# Mutating a minibinder against a DUF721 domain-containing protein

The target is a DUF721 domain-containing protein from Burkholderiales.

Target sequence: MIPLEQAVRASTVLSAITQRVAQSQQLLQLTLPLLPPTLRDQVAAGPLDDGVWCVLVNNPAASSKLRQLAPTLLQALQSSGQPVASLRIKVRQHAAG

Starting binder: SAAKAAFAREVRRDLRRVLRALKRRYGDDPDKMDEVRYLLRKMLARHARAGFLSADGVTISEAEIVAILEEEWERVVEGDDDDDDD

The predicted pose of the binder on its target:
């Protein structure tokens, strides 16, 4: 076990951030089977705030594809009991990989 | 803004607690401290880039959290860690 994780879990603000990251990763995992394989490598989880889930994409083409899938993703997440009302899609600066 | 400054102060305070805990555990091992510094910086930078370092409509950027970590590291790990305990 990484001692860094133990120290962060004892904190108040940093622990809350880590929990938000974990929740958002769970949302991403629930949606991955619904994405075309070529899109799966181009998305990453962003924060869920006030029912709005931010999904990060590598380029505008991925953004357009994800936007077309958004109603299907939202229905699946809501059927799983997730507190997501809408998606916000943001194009991220893709790391050189 | 006043809200961003308040959020940054909370993050700094929490980060100091984390750094003190790491120093207590690994302070005698410089290689482990270097590794933990690298991992912590990488984690915070990644979270900032994705937008997770945010509260109440304000956000701490990657550049900001890296600067905060460097300042607090110098203060706690390299300096006297008992002189500012709020």
């Amino acid at each position: 076990m990484i001692p860094l994780e133990q120290a962060v879990r004892a904190s108040t603000v940093l622990s809350a951030i880590t929990q938000r990251v974990a929740q958002s990763q769970q949302l991403l995992q629930l949606t991955l089977p619904l994405l075309p394989p070529t899109l799966r490598d181009q998305v990453a989880a962003g924060p869920l705030d006030d029912g709005v889930w931010c999904v990060l994409v590598n380029n505008p083409a991925a953004s357009s594809k994800l936007r077309q899938l958004a109603p299907t993703l939202l229905q699946a997440l809501q059927s799983s009991g997730q507190p997501v009302a809408s998606l916000r899609i943001k194009v991220r600066q893709h790391a050189a990989g | 803004s006043a809200a961003k400054a308040a959020f940054a102060r909370e993050v700094r305070r929490d980060l100091r607690r984390v750094l003190r805990a790491l120093k207590r555990r690994y302070g005698d091992d410089p290689d482990k401290m270097d590794e933990v510094r690298y991992l912590l910086r990488k984690m915070l930078a990644r979270h900032a880039r994705a937008g997770f370092l945010s509260a109440d409509g304000v956000t701490i950027s990657e550049a900001e959290i890296v600067a905060i970590l460097e300042e607090e590291w110098e203060r706690v790990v390299e300096g006297d860690d008992d002189d500012d305990d709020d």

All structures here are computed, and each effect on binding is judged from a model of the interface, not measured.

## Round 1: D14N and L22I

Both positions lie in the binder's first helix. D14 hydrogen-bonds to the target's S11 and to the backbone of T12, V13 and L14, while L22 packs against target L4 and A7. The pair is predicted to diminish binding sharply and is discarded.

N14 loses the bond to the L14 backbone, and I22 no longer reaches L4. A carboxylate suits a row of backbone NH groups better than a neutral amide does, but either mutation could be responsible.

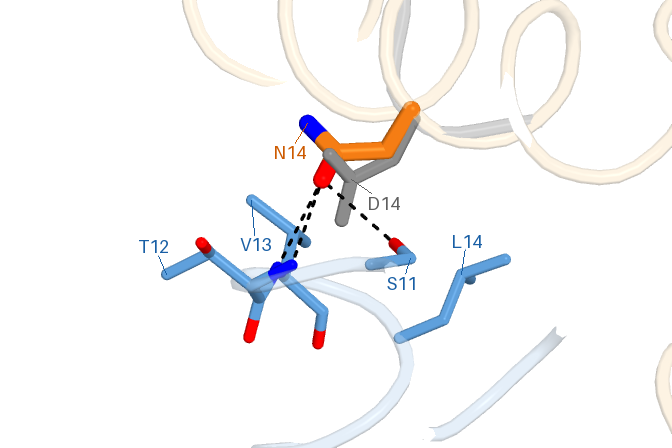
D14N beside target S11, T12, V13 and L14, with the old side chain gray, the new one orange and target residues blue. In every panel, a dashed line is a polar contact in that particular model; the text follows the consensus of the predictions, so the two can differ.

## Round 2: E10Y and R46Q

Binder E10 only grazes target V13, and R46, in the second helix, has no lasting contact with the target. The modelled interface deteriorates, so neither mutation is kept.

Y10 still just grazes V13, and Q46 stays clear of the target. The contacts do not explain the loss.

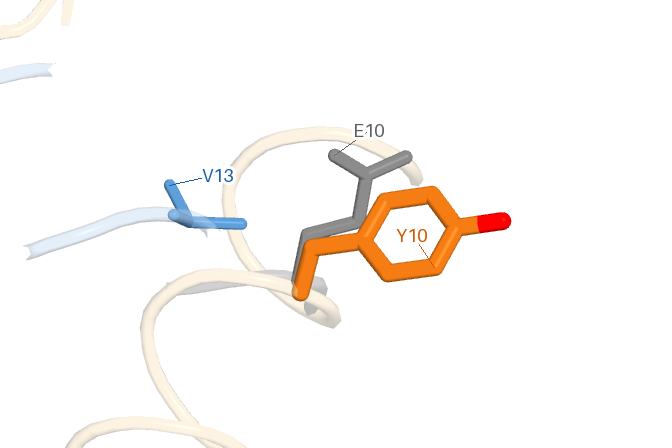
E10Y near target V13.

## Round 3: V18I and Y26F

In the first helix, V18 rests on target A7 and V8, and Y26 on target P3. These mutations are expected to reduce affinity and are dropped.

I18 extends its contacts to S11 and L14, while F26 stays on P3. The larger residue may crowd its site, or the tyrosine hydroxyl may matter. Either way, more contact need not mean a better design.

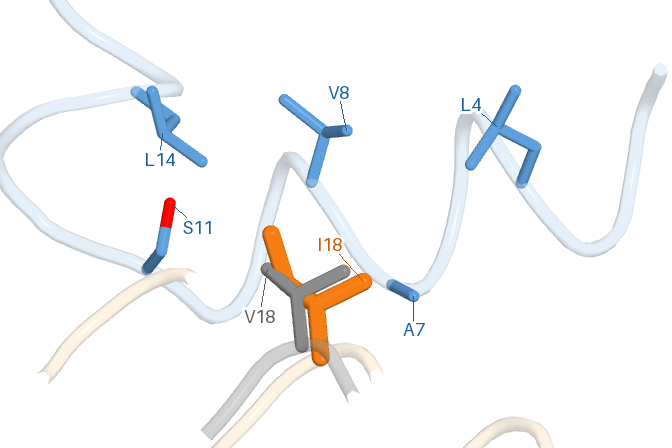
V18I among target L4, A7, V8, S11 and L14.

## Round 4: D14Y and V18Y

Tyrosines replace binder D14, which bonds to the target's S11–L14 segment, and V18, which sits on A7 and V8. The combination is predicted to destabilize the complex severely, leaving the starting design in place.

The binder adopts a different pose. Y14 lies on A7, while Y18 packs against A10 and L14 and bonds to the backbone of A10 and S11. The original site probably cannot accommodate both rings.

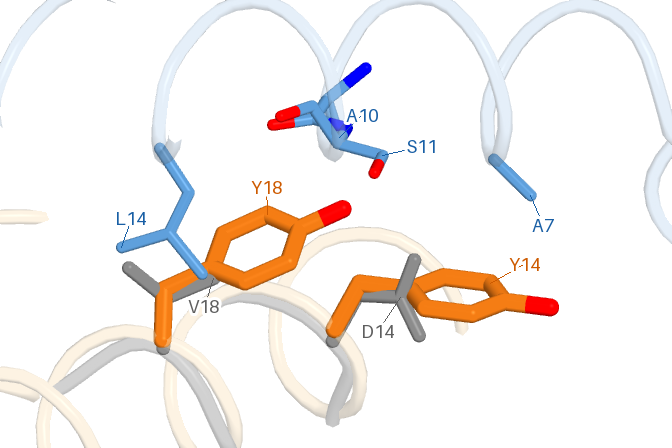
D14Y and V18Y with target A7, A10, S11 and L14, the old binder laid onto the new pose.

## Round 5: V36Q and L39R

In the binder's second helix, V36 makes no persistent target contact and L39 brushes target L4. This pair is predicted to boost binding, and both mutations are carried forward.

Q36 and R39 each touch L4 only lightly, and binder L22 loses contact with A7. Polar side chains may suit the rim of the interface better, though the contacts offer no clear explanation.

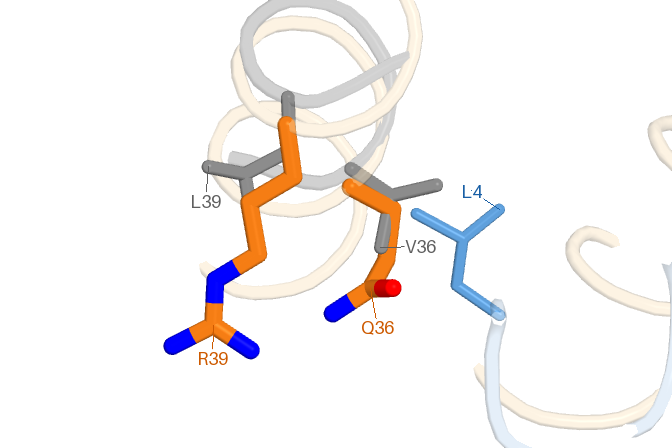
L39R and V36Q near target L4.

## Round 6: L53M

L53, in the loop after the binder's second helix, packs against target I17. Methionine here is expected to enhance affinity and joins the best design so far.

M53 has the same partner. Its flexible, unbranched side chain plausibly fits the hydrophobic surface more closely.

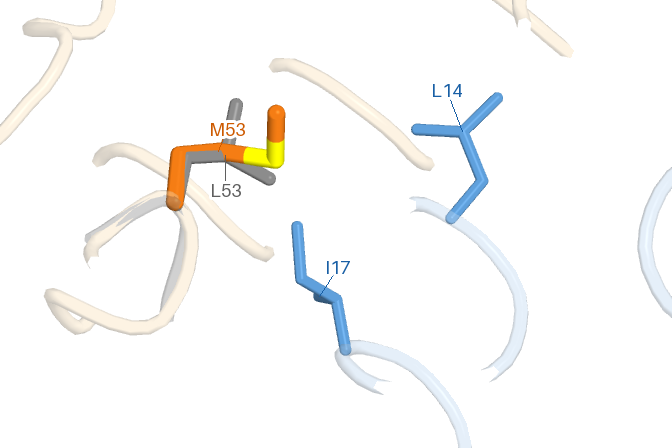
L53M beside target L14 and I17.

## Round 7: F52L and G57A

Binder F52 packs against target R20, V21 and S24 on a helix and A45, G46 and P47 on a strand, and its backbone hydrogen-bonds to R20. G57, in the same loop, has no regular target contact. The modelled interface deteriorates greatly, and the pair is rejected.

L52 retains only V21 and P47, although binder L15 gains contact with target L14. Leucine probably cannot fill the space between helix and strand, but G57A may also strain the loop.

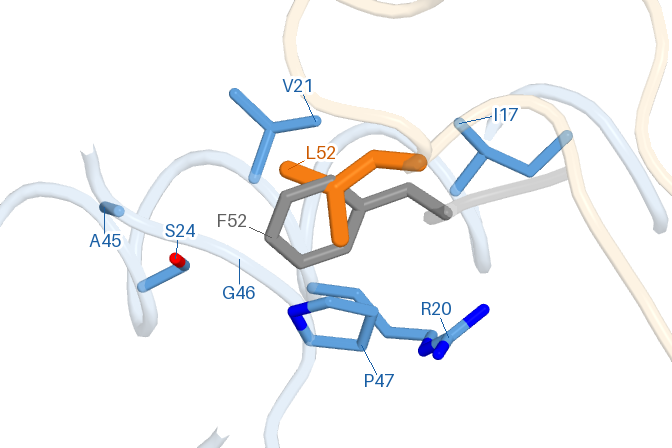
F52L among target I17, R20, V21, S24, A45, G46 and P47.

## Round 8: F7E and F52Y

Binder F7, in the first helix, lightly touches target V13 and I17, while F52 lies between the target's helix and strand. The mutations are predicted to be very harmful and are not retained.

The model cannot place this binder reliably, so its contacts are unknown. A charge beside hydrophobic residues or a hydroxyl in the F52 site could each be costly.

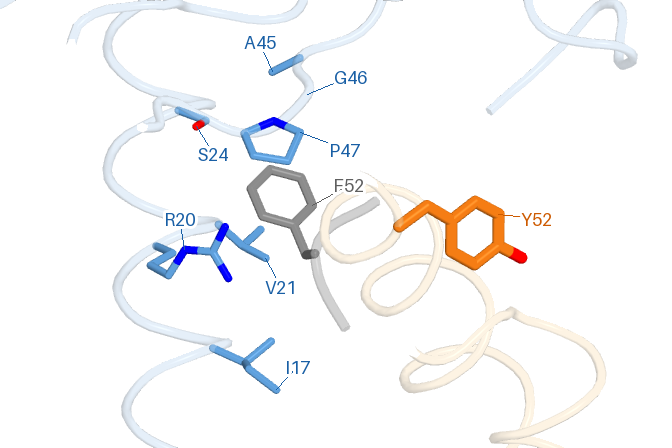
F52Y with target R20, V21, S24 and A45–P47, the variant laid onto the earlier design's pose.

## Round 9: F52L and S54A

Binder F52 and S54 both hydrogen-bond to target R20 through their backbones, and S54 also does so through its side chain. A large drop in affinity is expected, so the best design so far stands.

Again, no trustworthy pose emerges. F52L is shared with round 7, which points to the missing ring without isolating its effect.

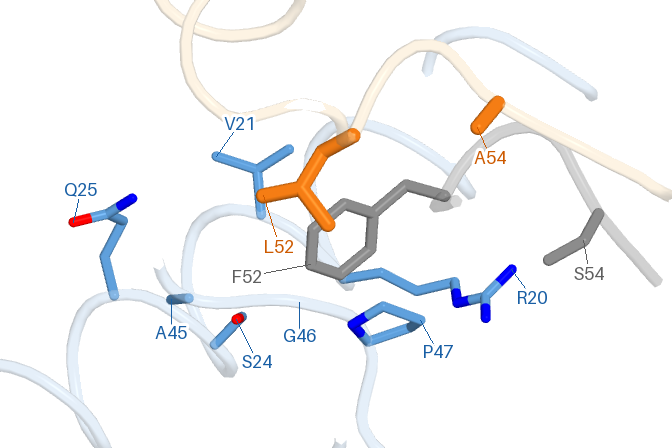
F52L and S54A near target R20, V21, S24, Q25 and A45–P47.

## Round 10: R25H and A50L

Binder R25, in the first helix, packs against target P3. A50, in the second, skims target A45, G46, P47 and L56. Together the mutations are predicted to stabilize the complex, and both are adopted.

H25 remains on P3, and L50 extends its light contacts to A44 and R92. Binder L22 also gains contact with P3, and H47 with I17. A ring against proline and better coverage of the strands could both help, and the credit cannot be divided.

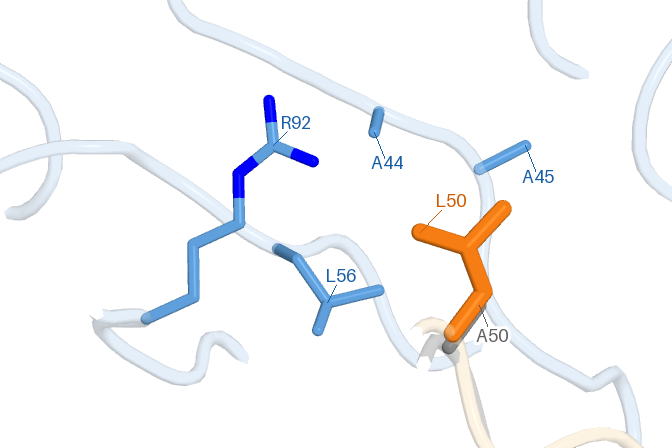
A50L beside target A44, A45, L56 and R92.

## Round 11: R39T

Binder R39 now brushes target I2 and L4. Threonine is predicted to be harmless but no better, so arginine stays.

T39 packs against L4. Since a short, neutral side chain serves about as well, the gain in round 5 probably does not depend on arginine's charge.

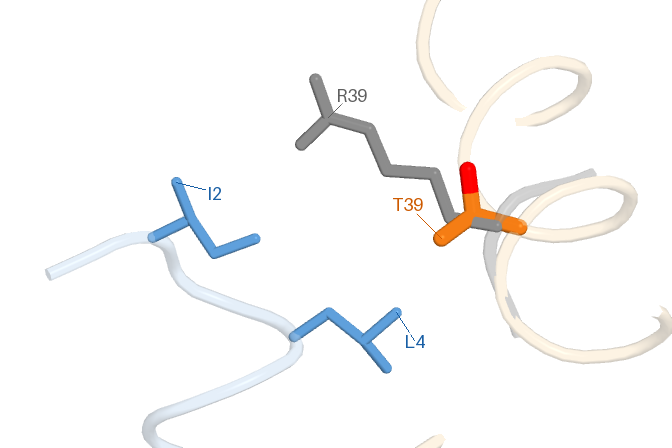
R39T near target I2 and L4.

## Round 12: D14Y and G51F

Binder D14 still bonds to the backbone of target T12, V13 and L14, and G51, in the loop, barely reaches target P47. Binding is predicted to diminish drastically, and the pair is set aside.

The pose is too uncertain to yield contacts. As in rounds 1 and 4, losing the carboxylate is a likely cause, although replacing glycine with a bulky ring could also distort the loop.

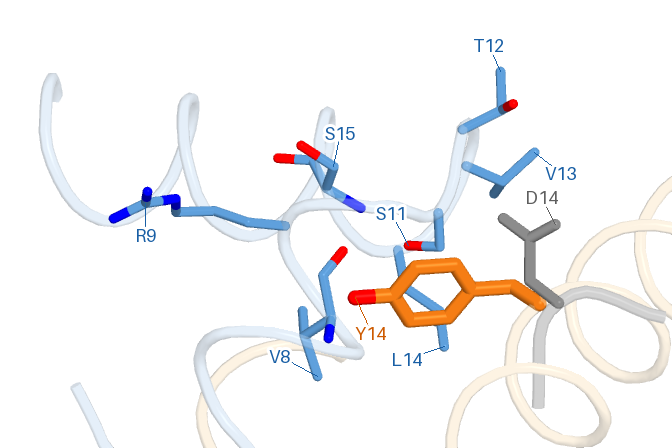
D14Y with target V8, R9 and S11–S15, the variant laid onto the earlier design's pose.

## Round 13: R17K and S54Q

Binder R17, in the first helix, has no steady partner on the target, whereas S54 bonds to target R20. Affinity is expected to stay about the same, and neither mutation is taken up.

K17 also stays off the target. Q54 bonds to target D49 instead of R20, and the bond from the F52 backbone to R20 disappears. The new bond may offset those lost.

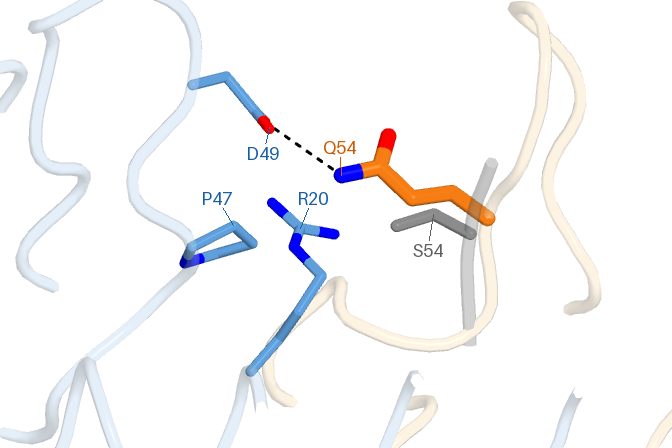
S54Q with target R20, P47 and D49.

## Round 14: V18A

Binder V18 sits against target A7 and V8. Shortening it to alanine is predicted to be harmful, so valine remains.

A18 keeps A7 but loses V8, probably leaving a gap in the hydrophobic packing. With rounds 3 and 4, this suggests that valine is close to the preferred size, though only the alanine is tested alone.

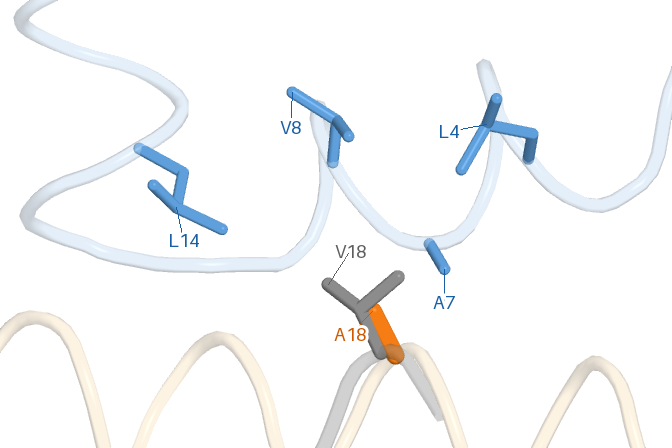
V18A among target L4, A7, V8 and L14.

## Round 15: E10A and R17K

In the best design so far, E10 packs against target V13 and R17 has no persistent contact. The modelled interface neither improves nor deteriorates appreciably, and the mutations are left out.

A10 only grazes V13, K17 remains unengaged, and binder D14 gains packing against T12. Glutamate's contact with V13 seems to contribute little.

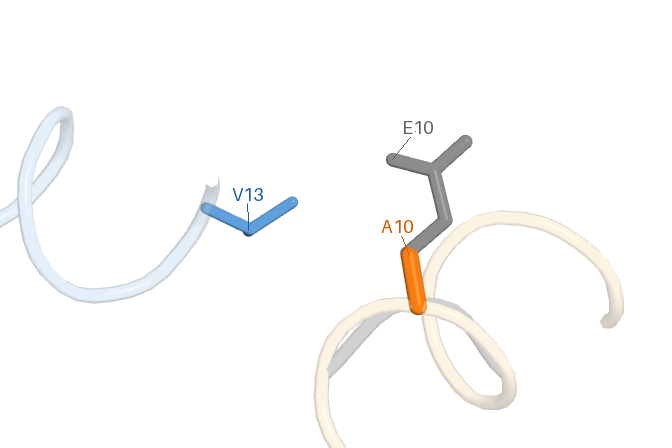
E10A near target V13.

## Round 16: S54Q

Binder S54, which bonds to target R20, is now mutated alone. Predicted binding is essentially unchanged, and serine is retained.

Q54 again bonds to D49, and the F52 backbone bond to R20 is again lost. Binder R39 gains packing against I2, and H47 against T18. The loop apparently tolerates either polar partner.

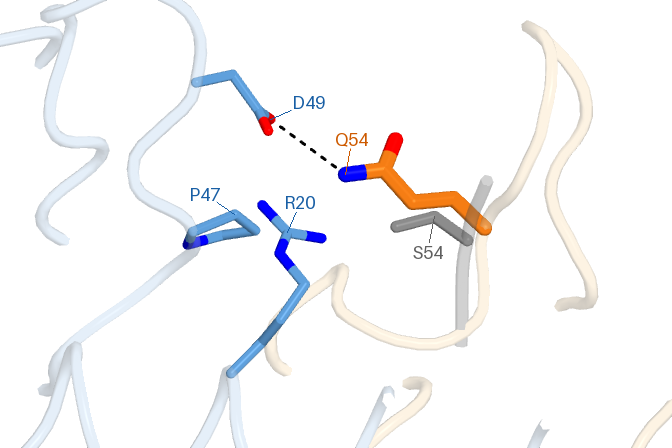
S54Q beside target R20, P47 and D49.

## Round 17: K42R and S54Q

Binder K42, in the second helix, makes no lasting target contact, and S54 bonds to target R20. The pair is predicted to be harmless, with no advantage, and is not carried forward.

R42 stays away from the target. Q54 makes the same switch to D49, the F52 backbone loses its bond to R20, and H47 again reaches T18. Exchanging one positive residue for another outside the interface appears to matter little.

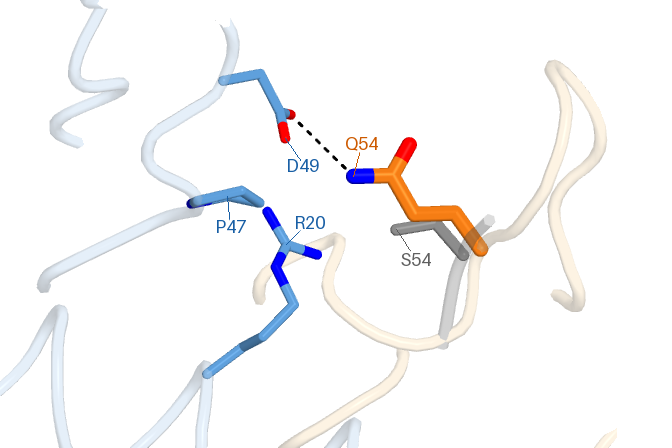
S54Q near target R20, P47 and D49.

## The resulting design

The best design overall comes from round 10 and carries R25H, V36Q, L39R, A50L and L53M. Its interface is confidently modelled, and it is predicted to bind far better than the starting design.

Final binder: SAAKAAFAREVRRDLRRVLRALKRHYGDDPDKMDEQRYRLRKMLARHARLGFMSADGVTISEAEIVAILEEEWERVVEGDDDDDDD

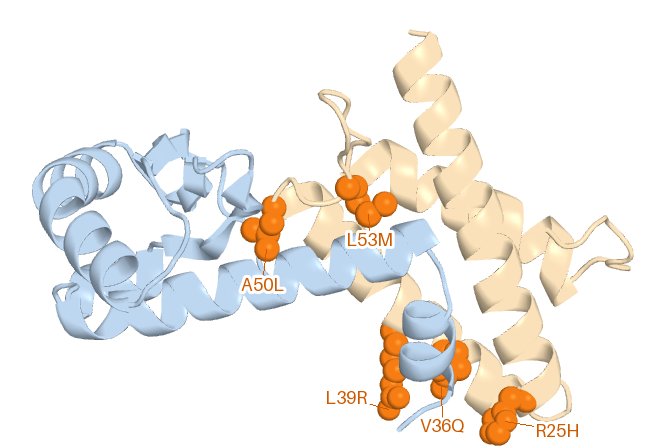
The whole final complex, with the target pale blue, the binder pale orange and side chains that differ from the start as orange spheres.

## What this target wants from a binder

The predictions favor two anchors: aspartate at binder position 14, accepting hydrogen bonds from the backbone of target T12–L14, and phenylalanine at 52, between target R20, V21 and S24 and the A45–P47 strand. Every variant that replaces either fares far worse, although each also carries a second mutation.

Between and around these anchors, the models favor closely fitted hydrophobic packing: valine at 18 against target A7 and V8, and methionine at 53 against I17. Binder L22, H25, Y26 and L40 cover the target's P3–L4 patch, while H47 rests on I17 and V21. H25 with L50, and Q36 with R39, are favored as pairs. Position 39 also accepts threonine, and position 54 accepts serine bonding to R20 or glutamine bonding to D49.

The predictions argue against shrinking V18, placing bulky rings at 14 and 18, and replacing F52 with leucine or tyrosine.